# Nanobody variants against a dirigent protein

The target is a dirigent protein from Sinopodophyllum hexandrum. The binding site spans several strands and their neighbouring loops, where aromatic and aliphatic side chains lie among polar and charged ones.

Target sequence: PRQKLKQRIPCKQLVLYFHDVVYNGHNKANATASIVGAPQGADLVKLAGENHFGNVVVFDDPITLDNNFHSPPVGRAQGLYVYDKKDTFHSWLSFSFTLNTTMHQGTLIFMGADPILIKNRDITVVGGTGDFFMARGIATIATDSYEGEVYFRLKVDIKLYECW

Starting nanobody (VHH): QVQLVESGGGLVQAGGSLRLSCAASGSVNDIIQIGWYRQAPGKQRELVAAIHMLGSREYADSVKGRFTISRGNAKNTVYLQMNSLSVEDTAVYYCAAKGYSDDDEDPNLDNEDYWGQGTQVTVSS

Modelled complex:
Amino acid sequence: PRQKLKQRIPCKQLVLYFHDVVYNGHNKANATASIVGAPQGADLVKLAGENHFGNVVVFDDPITLDNNFHSPPVGRAQGLYVYDKKDTFHSWLSFSFTLNTTMHQGTLIFMGADPILIKNRDITVVGGTGDFFMARGIATIATDSYEGEVYFRLKVDIKLYECW
Amino acid sequence: QVQLVESGGGLVQAGGSLRLSCAASGSVNDIIQIGWYRQAPGKQRELVAAIHMLGSREYADSVKGRFTISRGNAKNTVYLQMNSLSVEDTAVYYCAAKGYSDDDEDPNLDNEDYWGQGTQVTVSS
């Protein structure tokens, strides 16, 4: 109901990081993401085309509690992003977090537009399972760090407004 | 804030080569695009080459095939390799960078957010 959307105080908040390592033809052992769709004639070892429009990437990324890629993972971020705008860098995200820690066991489901060139951008939490049963909320995503054209670390500040 | 420091400028004979370096420091993860502009006497400043955080490279038509932009092994360094130089390449070369936008507005603006002090490249005939 729309009355719950007026509540401004989250019932739960989490800050997590996930680490996207895109396959580039040379990093098979370490890659966590793969280009599975691309503009006609492009190789699937680099994002291609103007503003990467038409590229599709699937991922299975480790989640960490801090910003250190080498920290033990607390879960997996899995899903896809699609570069969906012709005149700038922009993507559509559809993915889940699966968490298995002493504090949290369950899944969170995220969807939304990602205007990549905006530092902090919001996507929706559209549901969850386990400890996140029927969750609804907002996640603020930032590109916390990047290295070359291969590694991207995403900071995700999750605020839930429906907790059960 | 981001600081940009150029190096590698100087005097070179026509047909020669020169490599410019730009070292970025400070809040370098806020940079979405970094590259080189140049300004010759009496001319407007023009883009020479840029590299985007997502990997795209852009070159002015006048330098395509002769100039190459690249990142160094240190992730905060960008190079401009300039080959087959001519007197028309004489200019002050500036390292410049664009940062993230604070809203949904596309950051496709003409002005860069951060600039170096410039380095002189002079090509003699």
């Amino acid at each position: 109901p729309r009355q719950k959307l007026k509540q401004r105080i989250p019932c739960k908040q989490l800050v997590l990081y996930f680490h996207d390592v895109v396959y580039n033809g040379h990093n098979k052992a370490n890659a966590t993401a793969s280009i599975v769709g691309a503009p006609q004639g492009a190789d699937l070892v680099k994002l291609a085309g103007e503003n990467h429009f038409g590229n599709v990437v699937v991922f299975d990324d480790p989640i960490t509690l801090d910003n250190n890629f080498h920290s033990p993972p607390v879960g997996r971020a899995q899903g896809l992003y699609v570069y969906d705008k012709k005149d700038t860098f922009h993507s559509w995200l559809s993915f889940s977090f699966t968490l298995n820690t002493t504090m949290h066991q369950g899944t969170l489901i995220f969807m939304g537009a990602d205007p990549i060139l905006i530092k902090n951008r919001d996507i929706t939490v559209v549901g969850g399972t386990g400890d996140f049963f029927m969750a609804r909320g907002i996640a603020t995503i930032a590109t916390d760090s990047y290295e070359g054209e291969v590694y991207f670390r995403l900071k995700v500040d999750i605020k839930l407004y429906e907790c059960w | 804030q981001v600081q940009l420091v150029e190096s590698g400028g100087g005097l070179v004979q026509a047909g020669g080569s020169l490599r410019l370096s730009c070292a970025a420091s400070g809040s370098v993860n806020d940079i979405i695009q970094i590259g080189w502009y140049r300004q010759a006497p009496g001319k407007q400043r023009e883009l020479v080459a840029a590299i985007h955080m997502l990997g795209s490279r852009e070159y002015a038509d006048s330098v395509k095939g002769r100039f190459t932009i690249s990142r160094g092994n240190a992730k905060n360094t960008v190079y401009l390799q300039m080959n087959s130089l001519s007197v028309e390449d004489t200019a002050v070369y500036y390292c410049a960078a664009k940062g993230y936008s604070d809203d949904d507005e596309d950051p496709n603006l003409d002005n860069e957010d951060y600039w170096g002090q410039g380095t002189q490249v002079t090509v003699s005939s």

The structures and every gain or loss in binding described here are computed, not measured. Each mutant is built on and compared with the working design, the best variant up to that point. Numbering is sequential along each chain, without an antibody scheme.

## Ile51Asn

The binder's Ile51, in CDR2, only grazes target Glu149. With Ile51Asn, the binder is expected to bind about as tightly, and the starting sequence remains the working design. Asparagine is just as marginal a contact, so there is probably little to gain or lose.

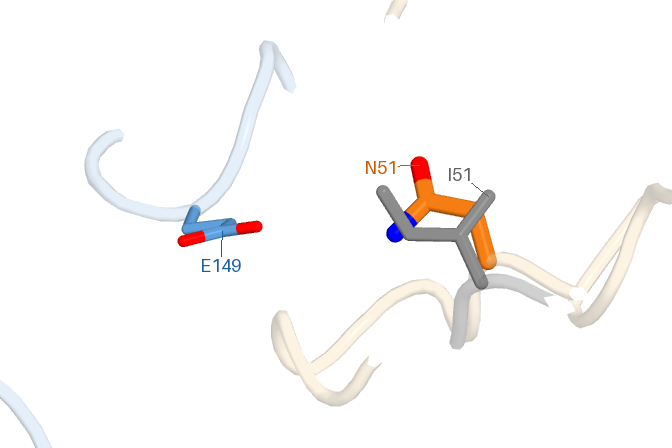
Ile51Asn near target Glu149, with the old side chain gray, the new one orange and the target blue. Here and below, any dashes link polar atoms that lie close in one sampled model; the description keeps to bonds found in a majority of the models.

## Asn29Ser

In CDR1, Asn29 hydrogen-bonds to the backbone of target Asp144 and rests against Ser145. For the Asn29Ser variant, predicted affinity declines, so asparagine stays. The complex cannot be modelled reliably, which leaves serine's shorter reach as only a possible explanation.

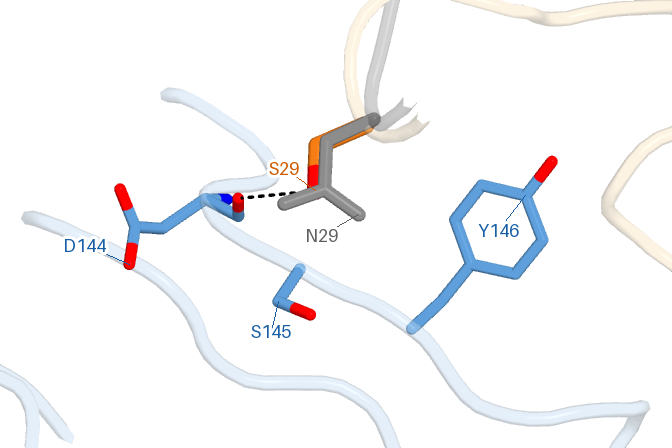
Asn29Ser beside target Asp144, Ser145 and Tyr146.

## Tyr100Phe

Tyr100, in CDR3, lies against target Leu117, Ile118 and Lys119. Following Tyr100Phe, the modelled complex shows improved binding, and the swap is carried forward. Phenylalanine keeps those contacts and adds target Thr143, while framework Arg71 gains a salt bridge to target Glu149. Without its hydroxyl, the ring may settle more easily onto this largely nonpolar surface.

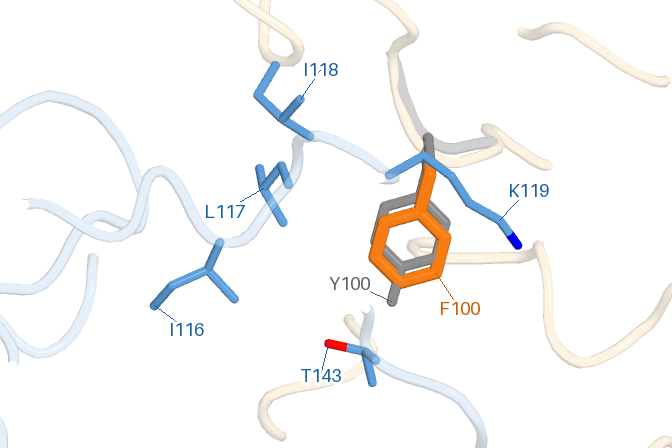
Tyr100Phe with target Ile116, Leu117, Ile118, Lys119 and Thr143.

## Met53Val and Asn108Tyr

Met53, in CDR2, leans on target Tyr146, and Asn108, in CDR3, hydrogen-bonds to target Thr88. Together, Met53Val and Asn108Tyr are predicted to compromise affinity severely, and neither is kept. There is no trustworthy structure to inspect. The short, branched valine or the bulky tyrosine could fit poorly, but this mutant cannot separate them.

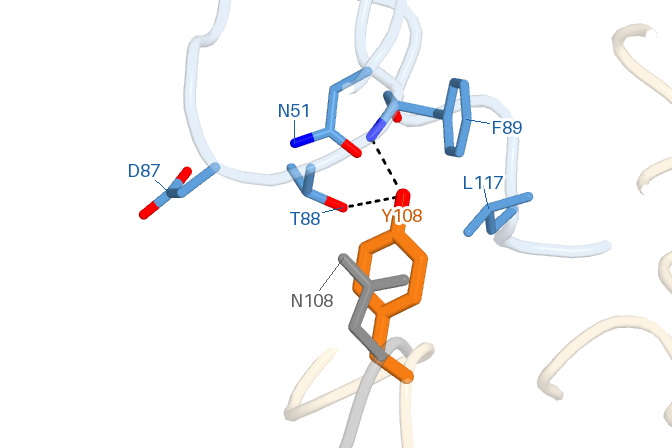
Asn108Tyr with target Asn51, Asp87, Thr88, Phe89 and Leu117.

## His52Phe

The binder's His52, in CDR2, contacts target Phe89. If His52Phe is tested, it is predicted to come out about level with the working design, which stays unchanged. Phenylalanine also reaches target Leu117, but binder Asp30 loses its salt bridge to target Lys119, and binder Arg57 approaches the similarly charged target Lys46. These changes may offset the added packing.

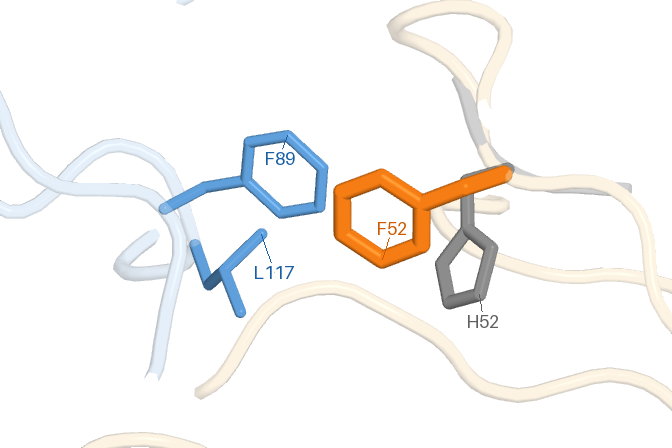
His52Phe next to target Phe89 and Leu117.

## Leu54Phe

Leu54, in CDR2, nestles among target Phe89, Ile116 and Phe152, and its backbone hydrogen-bonds to target His52. With Leu54Phe, the binder is expected to hold on about as tightly, so leucine stays. The ring touches target His52, Phe89 and Phe152, but the hydrogen bond and Ile116 contact disappear, as do the salt bridges to target Glu149. The extra bulk seems to trade one set of contacts for another.

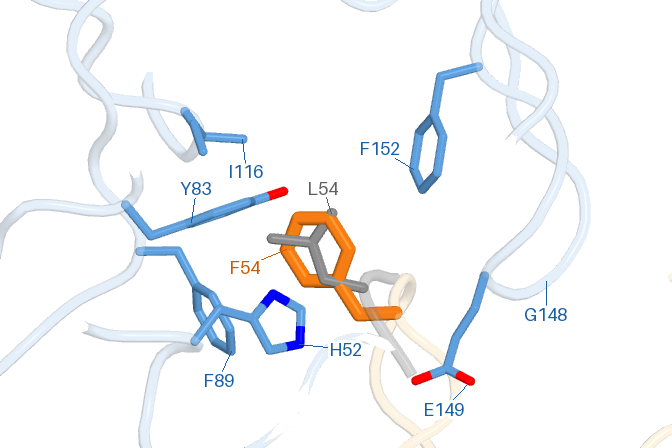
Leu54Phe among target residues including His52, Phe89, Ile116 and Phe152.

## Asn29Ser in the Phe100 background

In the current working design, Asn29 touches and hydrogen-bonds to target Ser145. For this Asn29Ser variant, computed affinity holds roughly steady, and the swap is not adopted. Serine preserves the hydrogen bond, which may be sufficient here. Since the same swap fares worse in the starting sequence, its cost appears to depend on the rest of the interface.

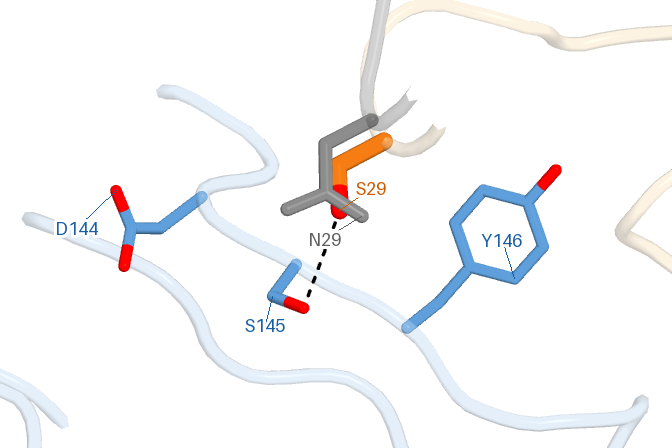
Asn29Ser with target Asp144, Ser145 and Tyr146.

## Asp103Ser

Asp103, in CDR3, makes only glancing contact with target Ile118. Following Asp103Ser, the modelled complex shows essentially unchanged binding, and the working design stands. Serine is equally peripheral, suggesting that the negative charge matters little here.

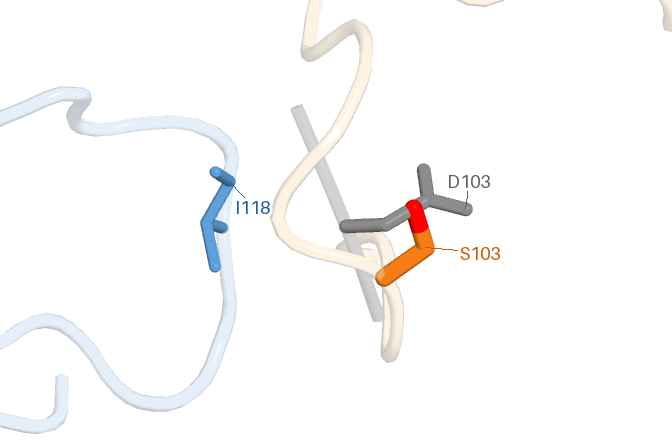
Asp103Ser near target Ile118.

## Asn108Asp

This swap puts a charge on binder position 108, whose asparagine hydrogen-bonds to target Thr88. Asn108Asp is predicted to boost affinity and joins the working design. Aspartate makes no persistent target contact, although binder Ser101 now touches target Ile118. The contacts do not really explain the gain; a shift in CDR3 conformation or electrostatics is possible.

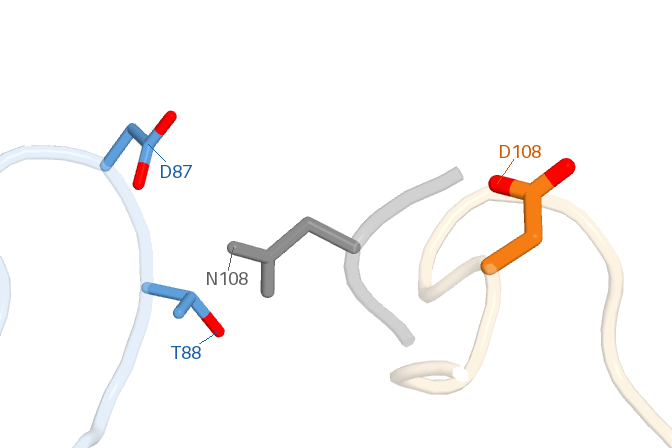
Asn108Asp with target Asp87 and Thr88.

## Ile51Arg and Ser56Tyr

In CDR2, Ile51 skims target Glu149 and Ser56 scarcely reaches target Phe89. If Ile51Arg and Ser56Tyr are tested together, they are expected to finish about level with the working design, so neither is retained. Arg51 forms a salt bridge with Glu149, and Tyr56 lies against target Glu50 and Phe89. However, binder Arg71 loses its own bridge to Glu149, and binder Leu54 leaves target Ile116. The new interactions probably just replace old ones.

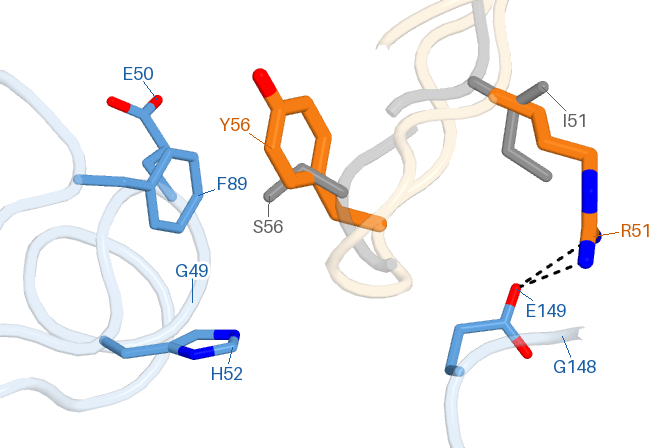
Ile51Arg and Ser56Tyr with target residues including Glu50, Phe89 and Glu149.

## His52Met and Asp103Thr

Binder His52 rests on target Phe89, while binder Asp103 brushes target Ile118. With His52Met and Asp103Thr, the binder is expected to bind more tightly, and both swaps are carried forward. Met52 spans target Phe89 and Leu117, whereas Thr103 remains peripheral. A flexible nonpolar chain may suit that patch, but phenylalanine reaches the same pair without a gain, and neither swap is tried alone, so the credit cannot be assigned.

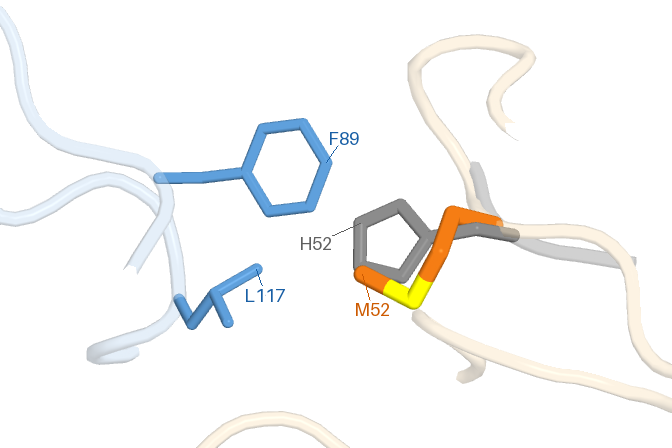
His52Met beside target Phe89 and Leu117.

## Ile31Met and Met53Val

Both binder positions meet target Tyr146: Ile31, in CDR1, through a backbone hydrogen bond, and Met53 through packing. For the variant with Ile31Met and Met53Val, predicted affinity falls sharply, and the pair is dropped. Met31 keeps the hydrogen bond, and Val53 touches target Phe89, Leu117 and Tyr146. Meanwhile, binder Asn29 exchanges its hold on target Asp144 and Ser145 for a bond to the Tyr146 backbone, suggesting that CDR1 shifts. Valine is suspect because both mutants containing it fare badly, though neither isolates it.

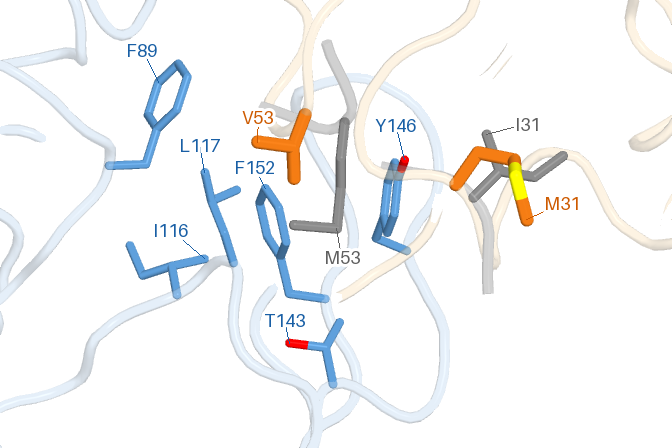
Ile31Met and Met53Val with target residues including Phe89, Leu117 and Tyr146.

## Pro107Trp

Pro107, in CDR3, sits against target Leu117. Following Pro107Trp, the modelled complex shows greatly impaired binding, so proline stays. Tryptophan contacts target Lys85, Thr88 and Ile118 instead. Binder Met52 also loses Leu117, binder Ser101 loses Ile118, and binder Asn29 loses its bond to target Asp144. Replacing a compact, rigid residue with a large ring probably disturbs both the loop and the binder's seating.

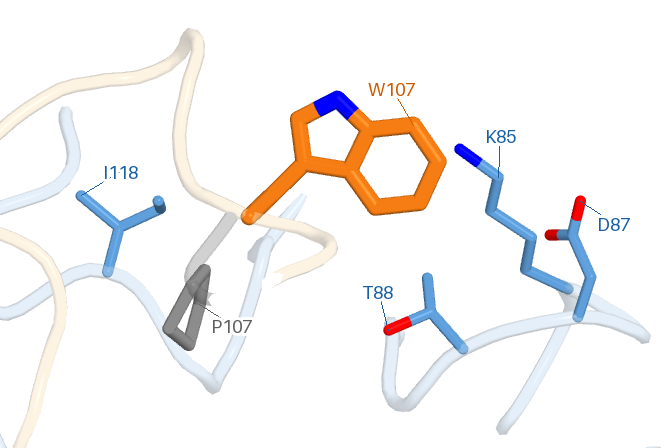
Pro107Trp near target Lys85, Asp87, Thr88 and Ile118, with the old binder superimposed on the new pose.

## Met53Leu and Ser101Ala

Binder Met53 contacts target Tyr146. Ser101, in CDR3, pairs its backbone with those of target Leu117 and Lys119 and touches Ile118. The combination of Met53Leu and Ser101Ala is predicted to weaken affinity greatly and is not kept. Ala101 preserves serine's contacts and Leu53 adds target Phe152 to Tyr146, while binder Asn29 loses its bond to target Asp144. That hardly explains so large a drop. Branching at position 53 or the missing hydroxyl at 101 could contribute.

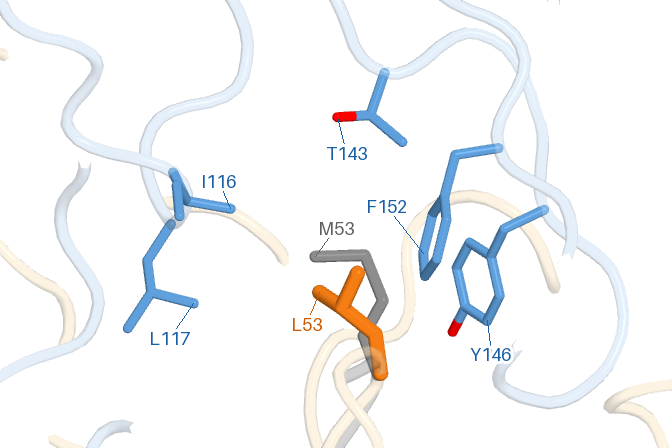
Met53Leu with target Ile116, Leu117, Thr143, Tyr146 and Phe152.

## The final design and what the target wants

The best design carries His52Met, Tyr100Phe, Asp103Thr and Asn108Asp, and its predicted binding is far better than that of the start.

Final sequence: QVQLVESGGGLVQAGGSLRLSCAASGSVNDIIQIGWYRQAPGKQRELVAAIMMLGSREYADSVKGRFTISRGNAKNTVYLQMNSLSVEDTAVYYCAAKGFSDTDEDPDLDNEDYWGQGTQVTVSS

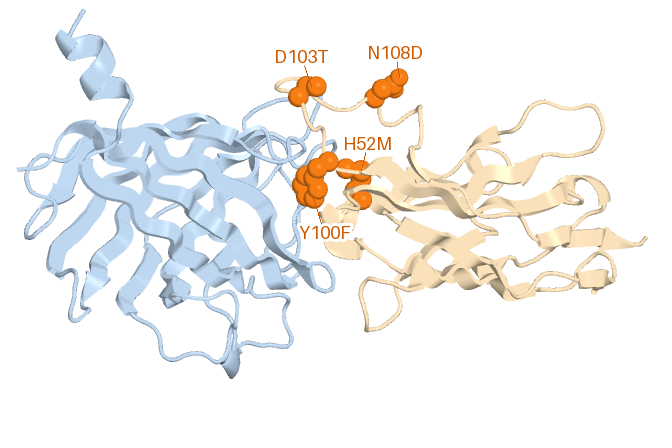
The whole final complex, with the target pale blue, the binder pale orange and side chains that differ from the start as orange spheres.

The predictions favor a nonpolar centre around target Leu117 and Phe89. Binder Ile32, Met52, Phe100 and Pro107 gather on Leu117, Met52 and Leu54 cover Phe89, and Met53 meets target Tyr146. Phenylalanine is preferred to tyrosine at position 100, while position 54 accepts leucine or phenylalanine.

Polar contacts complete the modelled interface. The backbone of binder Ser101 pairs with target Leu117 and Lys119, that of Ile31 bonds to target Tyr146, and Asn29 bonds to target Asp144 and Ser145. Binder Asp30 complements target Lys119, and binder Arg57 and Arg71 complement target Glu149. Aspartate is favored at binder position 108 despite having no steady partner, and position 103 tolerates small polar residues.

The predictions argue against tryptophan in place of Pro107, and for keeping Met53, since every mutant replacing it fares much worse, albeit always alongside another swap. Asparagine is the safer choice at position 29. Larger side chains that add contacts while displacing existing ones bring no predicted benefit.